Redesigning a minibinder against an Mrr domain protein

The target is a restriction endonuclease type IV Mrr domain-containing protein, possibly just one domain of it.

Target sequence: MENISLIKNSKRIKQSMDFTSVQNRAIHPSDIDGILEFDDKYLFIIEMKFFGTNIPTGQKLVLQRIIDAWQETKRIGAIFKVEHKFTDDNIDVPLNLCFVTKIYSNKKWTKIKPQPFVKYLNRVGKKHKIYKCKF

Starting minibinder: GEEITVPIVKRKSSFGPSFLLSFLRFRRKNGERVDLFVLLFPSSPDRLRVIVLLESDKSPPSLASVDRPADASSVDVELPGLRVRVELVS

Co-folded model of the target and the binder:
């Protein structure tokens, strides 16, 4: 028995069988700035950036795949690119001072006229009748 | 059914909740290529939400989600033919 894991003495058979039928690829966990999920039907991923900053390409592609898969299960999903002008890295950015500027859904990024994110989220909640989507 | 364990290292956040994504690519015994996305995030101050999304080269995507206490050390999520154990490592 070797291993940092606390998996009880089942390493030999169960885990070996899992690995012999799979192609393992180690990945690093990614941080996501925000996630809003409602009723197993709505998933909104929030990526927050200082104004003018882009989402890194690799991260953007992963988030797109997540939303695409979610939407293929007949659910509503989007990535909201949210921008702000705070330079102090030591405080949380107030949600009511953020602006949504780009939206990914249906395999397409759409640039929109910047608008207050809280007001936008409240309209989404009202449109879809998501009572918990109120801010 | 097949079983797979996904370790996720929990991180303490100084300024808000941590929203974690883990990704695993593997091949099922039937040769099916699978990409597994595990989203983990707080649903309330004392609860965690885990969403598992499965992409396949042979079937439509599937998903499952569970809600568990924030101090849980592991979370089991069931998908068709696959049990996913998410182990929360500190």
């Amino acid at each position: 028995m070797e291993n940092i894991s606390l998996i009880k003495n089942s390493k030999r058979i169960k885990q070996s069988m899992d690995f012999t039928s799979v192609q393992n690829r180690a990945i690093h966990p990614s941080d996501i700035d925000g996630i809003l999920e409602f009723d197993d039907k709505y998933l909104f991923i929030i990526e927050m950036k200082f104004f003018g900053t882009n989402i890194p390409t690799g991260q953007k592609l992963v988030l797109q795949r997540i939303i695409d898969a979610w939407q293929e299960t007949k659910r509503i999903g989007a990535i909201f690119k949210v921008e702000h002008k705070f330079t102090d890295d030591n405080i949380d950015v107030p949600l009511n001072l953020c602006f949504v500027t780009k939206i990914y859904s249906n395999k397409k990024w759409t640039k929109i006229k910047p608008q207050p994110f809280v007001k936008y989220l409240n309209r989404v909640g009202k449109k879809h009748k998501i009572y918990k989507c109120k801010f | 059914g097949e079983e797979i364990t996904v370790p996720i290292v929990k991180r303490k956040s100084s300024f808000g909740p941590s929203f974690l994504l883990s990704f695993l690519r593997f091949r099922r015994k039937n040769g099916e290529r699978v990409d597994l996305f595990v989203l983990l995030f707080p649903s309330s101050p004392d609860r965690l939400r885990v969403i598992v999304l499965l992409e396949s080269d042979k079937s439509p995507p599937s998903l499952a989600s569970v809600d568990r206490p924030a101090d849980a050390s592991s979370v089991d999520v069931e998908l068709p033919g696959l049990r996913v154990r998410v182990e929360l490592v500190s």

All structures and effects described here come from prediction rather than measurement, and real binding may differ.

Round 1. V9->Q + L20->Q. Binder V9, on strand 1, has no stable contact, and L20, on strand 2, grazes the target's D31. Computed binding is essentially unchanged, so the starting sequence remains the working design. Q20 reaches the target's P29, but the binder shifts and its F19 loses a backbone hydrogen bond to target I32, perhaps an even trade.

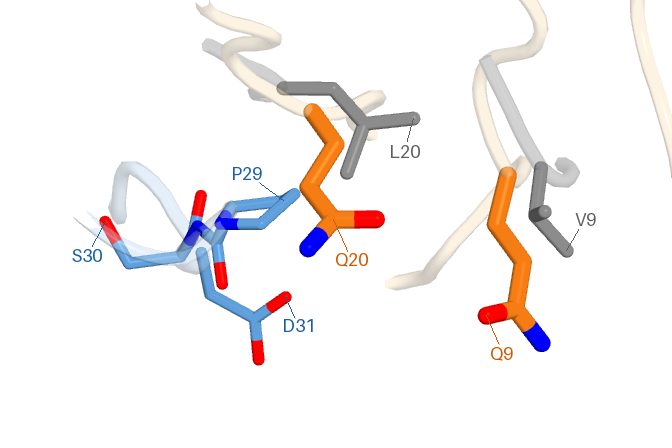
L20->Q and V9->Q with target P29, S30 and D31, showing old side chains in gray, new ones in orange and target residues in blue. Throughout, dashed lines are the polar contacts of just the one model drawn; the text counts only contacts that most of the models share.

Round 2. L53->F + P61->M. Binder L53, on strand 4, lies against the target's W70, and the loop residue P61 meets A69 and E72 of the same target helix. Predicted affinity falls, and the pair is dropped. F53 adds target I66 and A69, but M61 keeps only A69, and binder L21, L39 and L63 each lose a partner. The extra bulk may push the sheet out of its fit.

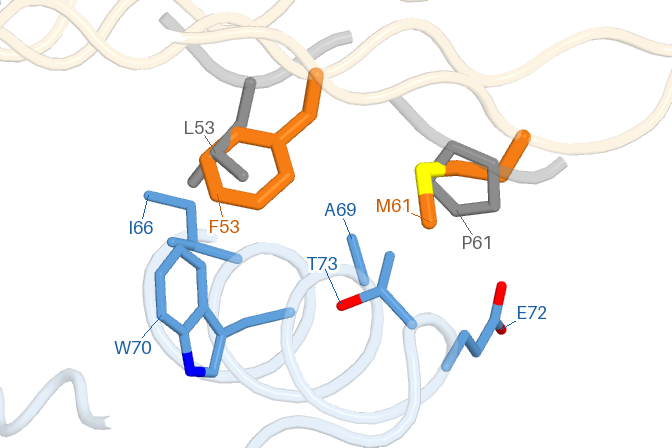
L53->F and P61->M beside target I66, A69, W70, E72 and T73.

Round 3. E3->D + E55->S. Binder E3 is off the interface, while E55, on strand 4, forms a salt bridge with the target's R65 and touches A69. The prediction hardly moves, and neither substitution is kept. S55 only brushes A69, and binder D35 loses its own bridge to R65, while binder F15 finds target D92. The ion pairs with R65 appear dispensable here.

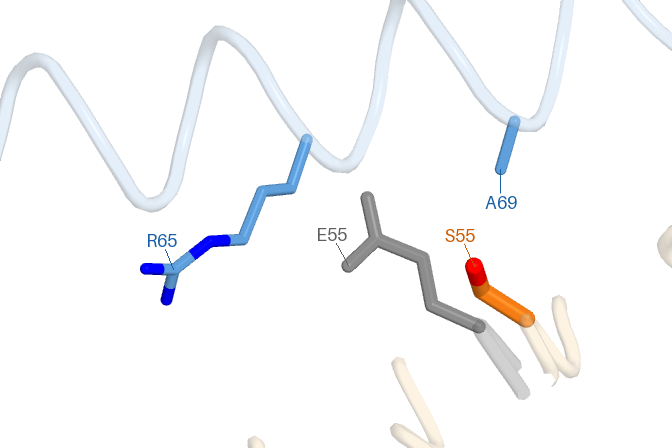
E55->S with target R65 and A69.

Round 4. F23->W + L39->A. Binder F23, on strand 2, rests on the target's I27, and L39, on strand 3, on its I66. The predicted loss is large, and the variant is discarded. It cannot be placed reliably, so there are no new contacts to read. Alanine may leave a hydrophobic gap and tryptophan may crowd the strand edge, but the effects cannot be separated.

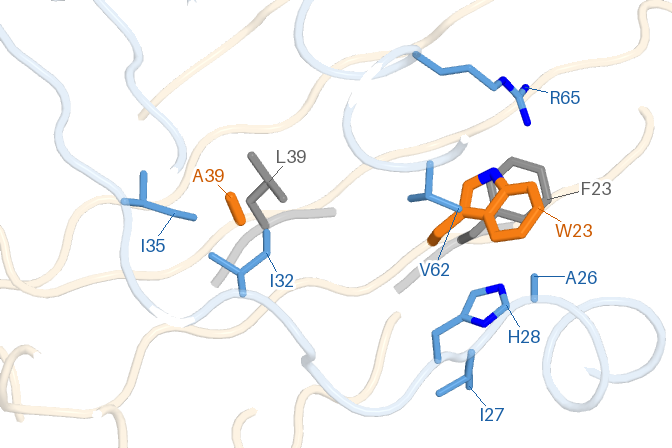
F23->W and L39->A with nearby target residues, including I27, H28, I32 and I35.

Round 5. R27->Y + K29->S. Binder R27, on strand 2, skims the target's S21, V22 and Q23, and K29, in the following loop, skims S21. There is no clear change in computed binding, and the working design stands. Neither new residue holds a contact, suggesting that this corner contributes little.

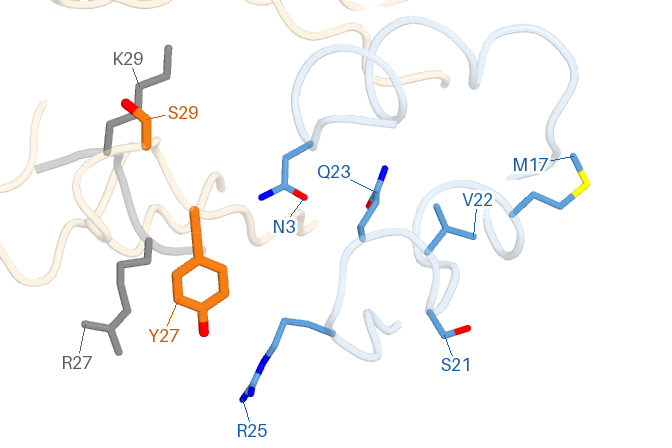
R27->Y and K29->S near target S21, V22 and Q23.

Round 6. S18->K + L20->Q + F23->S. The binder's loop residue S18 has no regular partner, L20 grazes target D31, and F23 covers target I27. Computed binding goes up, and all three enter the working design. K18 forms a salt bridge with D31, while Q20 makes only light contact. Along binder strand 2, S23 now has a backbone hydrogen bond to target H28, and L21 has one to target S30. Removing the ring may let the strands pair more closely, with lysine adding favorable charge, though no substitution is tested alone.

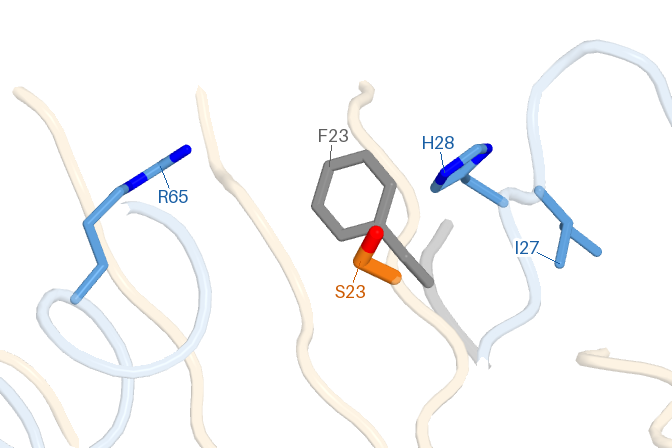
F23->S with target I27, H28 and R65.

Round 7. R11->N + S14->V. Both are binder loop positions: R11 bridges to the target's D31 and hydrogen-bonds to its S30 backbone, and S14 lightly touches target N90 and D92. The result is a predicted loss, and the pair is set aside. Neither replacement engages the target, and binder K18 also loses its bridge. Stripping the positive charges from around D31 is a likely cause.

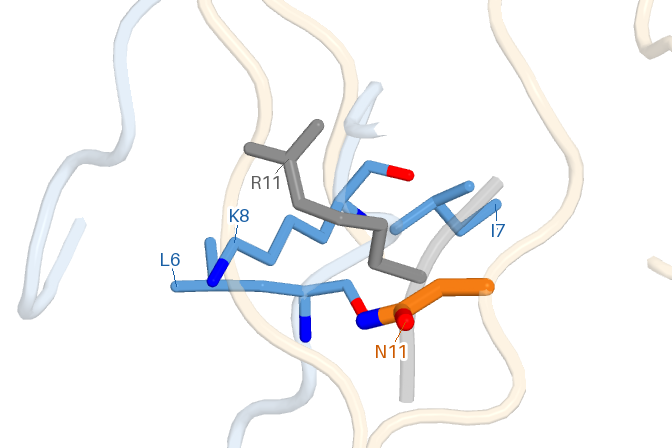
R11->N, with the old binder laid onto the new pose, and target L6, I7 and K8.

Round 8. V6->M + K18->N + L21->K. Binder V6, on strand 1, makes no contact, K18 pairs with target D31, and the L21 side chain sits against target I32 and I66. Predicted affinity drops, so nothing carries forward. N18 disengages. K21 keeps the backbone bond to target S30 and reaches target V62 and L63, but leaves I66, and binder S23 loses its bond to target H28. Both the missing salt bridge and a charge placed among hydrophobic residues could be responsible.

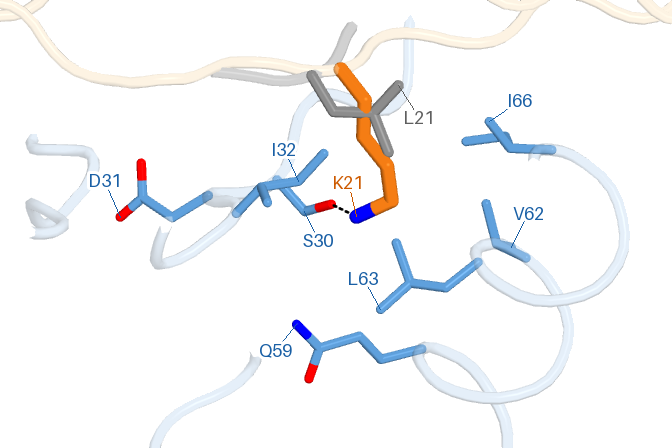
L21->K among target S30, I32, V62, L63 and I66.

Round 9. V9->E + L21->P. Binder V9 is still free of the target, whereas L21 provides both strand pairing with target S30 and hydrophobic contact. Computed binding goes down, and the working design stays. E9 touches nothing. P21 still meets target S30 and I32, but its backbone bond is gone, as is the one from binder F19 to I32. Proline has no amide hydrogen and distorts strands, making it the likelier culprit.

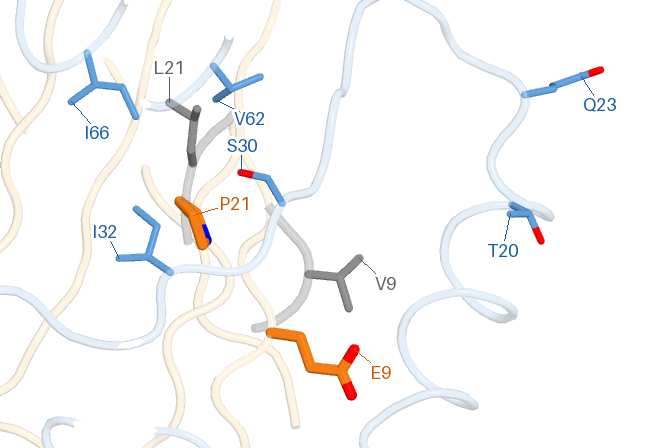
L21->P and V9->E with target residues including S30, I32, V62 and I66.

Round 10. S14->R + E55->R. Binder S14 sits loosely by the target's N90 and D92, and E55 pairs with its R65. Predicted affinity holds level, and the pair is not adopted. R14 lies against D92, while R55 switches to a salt bridge with target E72, though it also approaches the like-charged target K107. Binder D35 lets go of R65. This exposed edge seems to accept either charge.

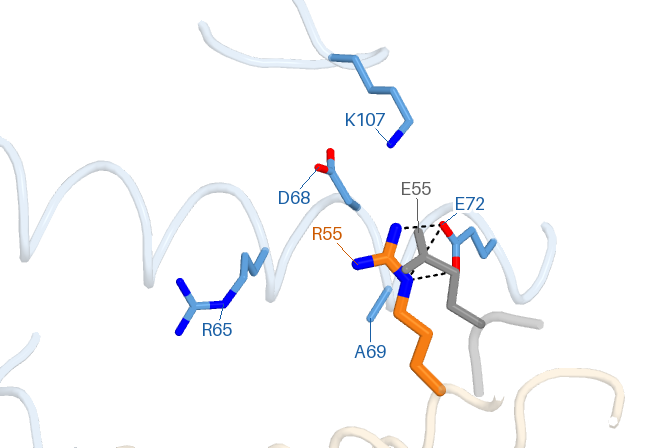
E55->R with target R65, D68, A69, E72 and K107.

Round 11. L39->A + F41->R. On binder strand 3, L39 contacts the target's I35 and I66, and F41 its I35 and E37. Computed binding falls sharply, and the variant is dropped. No dependable complex emerges. Arginine could in principle pair with E37, but both substitutions remove hydrophobic cover from I35. L39->A is shared with round 4, which casts suspicion on it without isolating it.

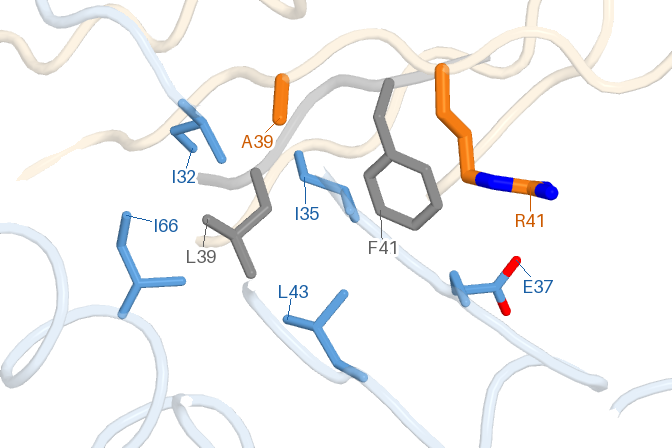
F41->R and L39->A with target I32, I35, E37, L43 and I66.

Round 12. S23->V + E55->L. Binder S23 has its backbone bond to target H28, and E55 its salt bridge to target R65. This gives a predicted loss and is not kept. L55 touches target A69, while V23 merely grazes target I27 and V62 and no longer bonds to H28. Since other replacements of E55 were tolerated, disturbed strand pairing at position 23 is the more plausible explanation.

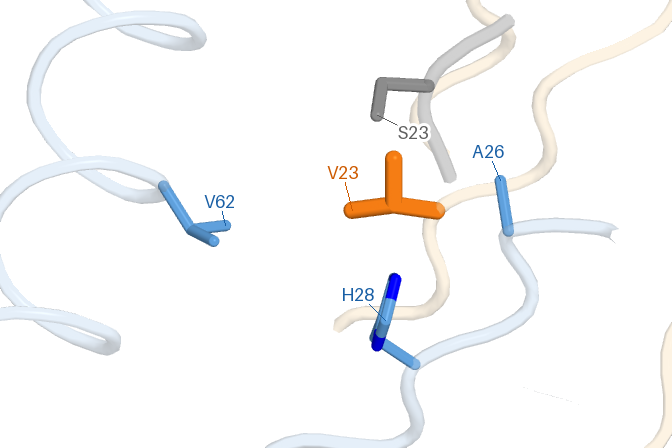
S23->V with target A26, H28 and V62.

Round 13. D35->F + L53->F. Binder D35, on strand 3, pairs with the target's R65, and L53 fits against its A69 and W70. Predicted affinity falls steeply, leaving the working design in place. The binder has no trustworthy position on the target. Two added rings may overfill the space against the helix, consistent with round 2, although L53->F is never seen alone.

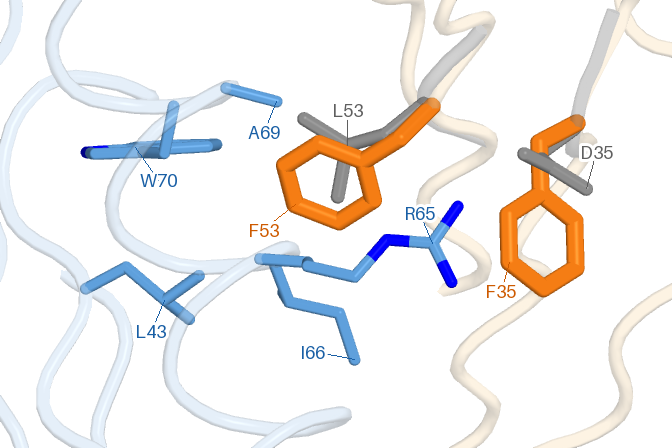
L53->F and D35->F, with the variant laid onto the earlier design's pose, beside target R65, I66, A69 and W70.

Round 14. F15->H + F19->P. In the binder loop, F15 leans on the target's D92, and F19 lies along target I32 to I35, with a backbone bond to I32. There is a predicted gain, and both join the working design. H15 hydrogen-bonds to D92, a natural match for a carboxylate. P19 gives up target D33 but retains the other contacts and the backbone bond, presumably through its carbonyl. Unlike proline within strand 2, it may usefully stiffen a loop. Either substitution could account for the gain.

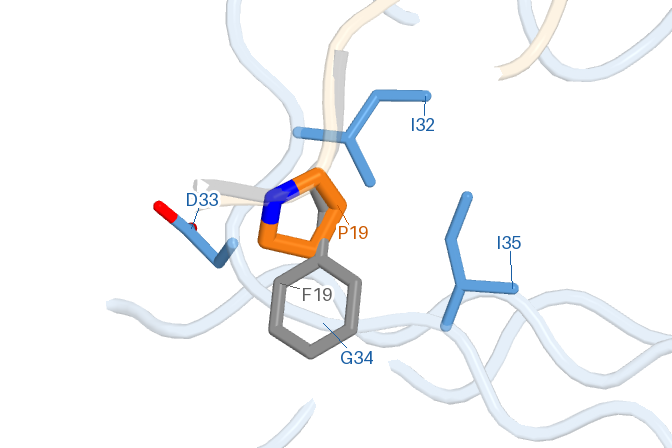
F19->P against target I32, D33, G34 and I35.

Round 15. L24->V + L63->V. Binder L24, on strand 2, touches the target's I27, and L63, on strand 5, touches its W70, T73 and R75. Computed binding goes up, and the working design takes both. The valines keep the same partners, and binder Q20 gains a hydrogen bond to target D31. The contacts explain little, but valine's preference for strands and its smaller size may help the sheet settle.

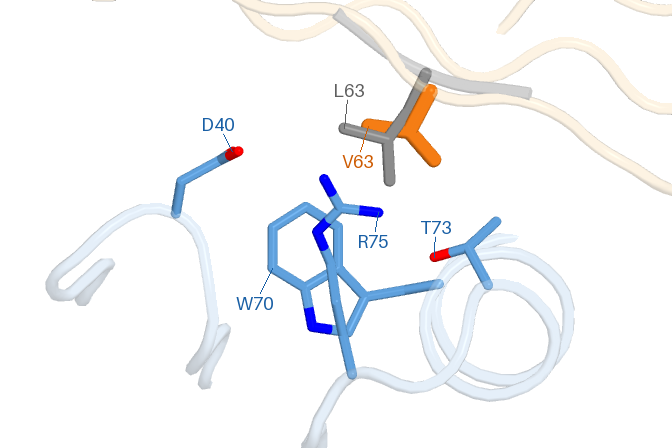
L63->V with target D40, W70, T73 and R75.

Round 16. R11->K + L39->I + F41->Y. Binder R11 bridges to target D31, while L39 and F41 cover target I35 and reach I66 and E37, respectively. Predicted affinity falls, and none is retained. K11 preserves the bridge and Y41 hydrogen-bonds to E37, but I39 loses I66, and binder I51 moves from target W70 to E37. Poorer hydrophobic contact with the helix probably outweighs the new bond.

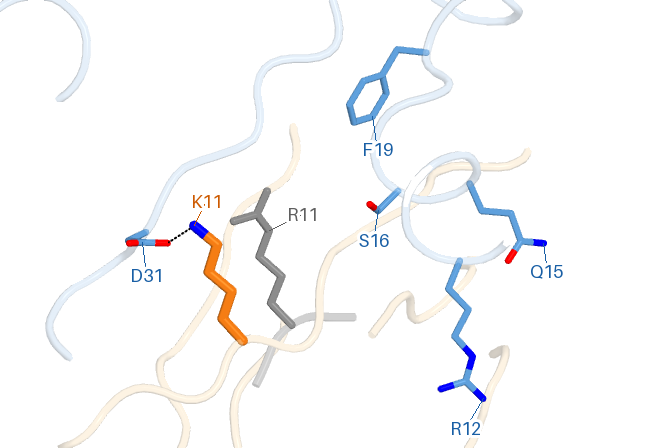
R11->K with target R12, Q15, S16, F19 and D31.

Round 17. R11->K + S22->A. Binder R11 is paired with target D31, and S22, on strand 2, brushes target I27, H28 and P29. Computed binding stays about the same, as does the working design. K11 keeps the salt bridge and A22 the same light contacts. Lysine seems adequate here, which points to strand 3 for the loss in round 16.

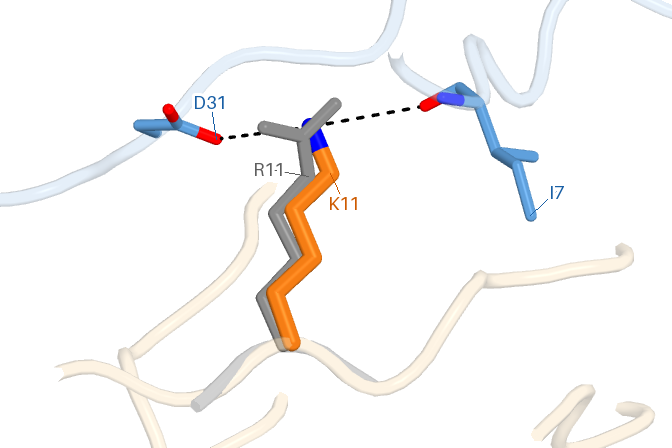
R11->K, with the old binder laid onto the new pose, and target I7 and D31.

Round 18. V9->Q + S22->A. Binder V9 by now touches the target's F19, and S22 skims its I27 to P29. The prediction shows neither gain nor loss, and the pair is left out. Q9 loses its contact, while binder F26 picks up target V22. Neither substituted side chain looks important.

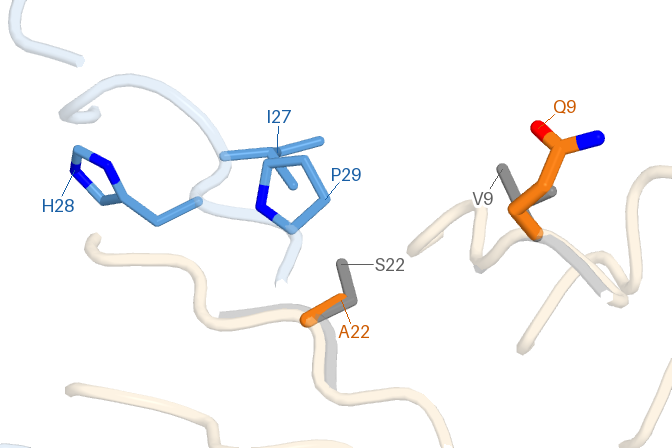
S22->A and V9->Q, with the old binder laid onto the new pose, near target I27, H28 and P29.

Round 19. V9->Q + F41->Y. Binder V9 contacts target F19, and F41 lies over target I35 and E37. Computed binding goes down, so the working design is unchanged. Y41 adds a hydrogen bond to E37, but binder I51 again leaves target W70. With V9->Q tolerated in round 18, tyrosine is the probable cause, its hydroxyl perhaps drawing the sheet away from that tryptophan.

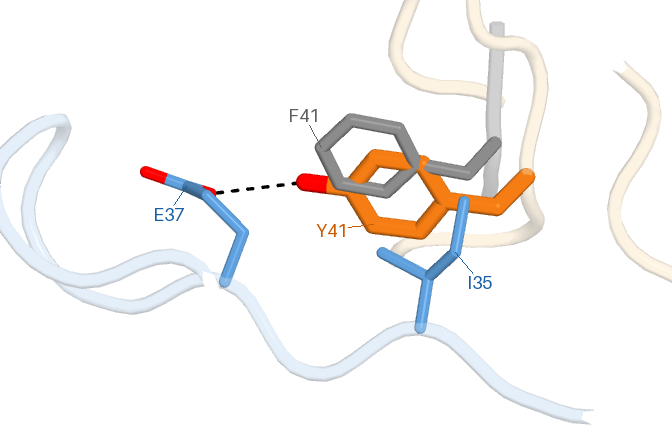
F41->Y with target I35 and E37.

The best design is the one from round 15, carrying F15->H + S18->K + F19->P + L20->Q + F23->S + L24->V + L63->V. Its predicted gain over the start is large, and its interface is modelled with confidence.

Final minibinder: GEEITVPIVKRKSSHGPKPQLSSVRFRRKNGERVDLFVLLFPSSPDRLRVIVLLESDKSPPSVASVDRPADASSVDVELPGLRVRVELVS

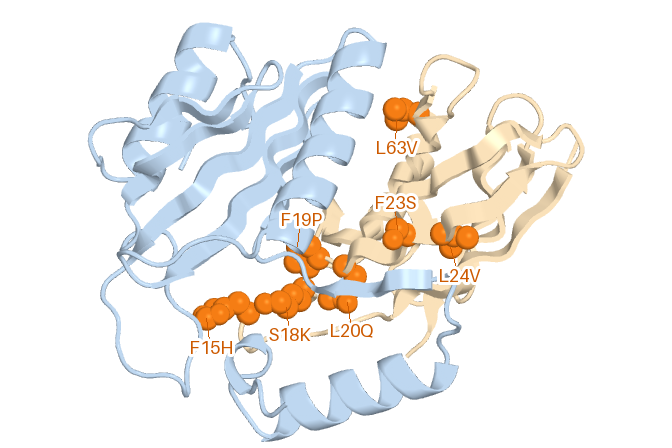
The whole final complex, with the target in pale blue, the binder in pale orange and side chains that differ from the start as orange spheres.

The predictions favor a binder that pairs its backbone with the target's A26 to I32 stretch, here through binder P19, L21, S23 and R25. Small serine suits position 23 and leucine suits 21, while proline fits the loop at 19 but should stay out of the strand at 21. Around target D31 they favor positive or hydrogen-bonding side chains, namely binder arginine or lysine at 11, K18 and Q20, with the polar S13, S14 and H15 facing target D92.

The target's I35, I66, A69 and W70 appear to want a closely fitted hydrophobic sheet, supplied by binder F37, L39, F41, I51, L53 and V63. Variants that shrink L39, enlarge L53, or put a charge or hydroxyl at 41 all lose computed binding, although each carries other substitutions too. At the rim, binder R49 keeps salt bridges with target E37 and D40 but is never varied, and position 55 tolerates either charge. Overall, the predictions favor preserving the strand pairing and hydrophobic fit over adding a polar contact that disturbs them.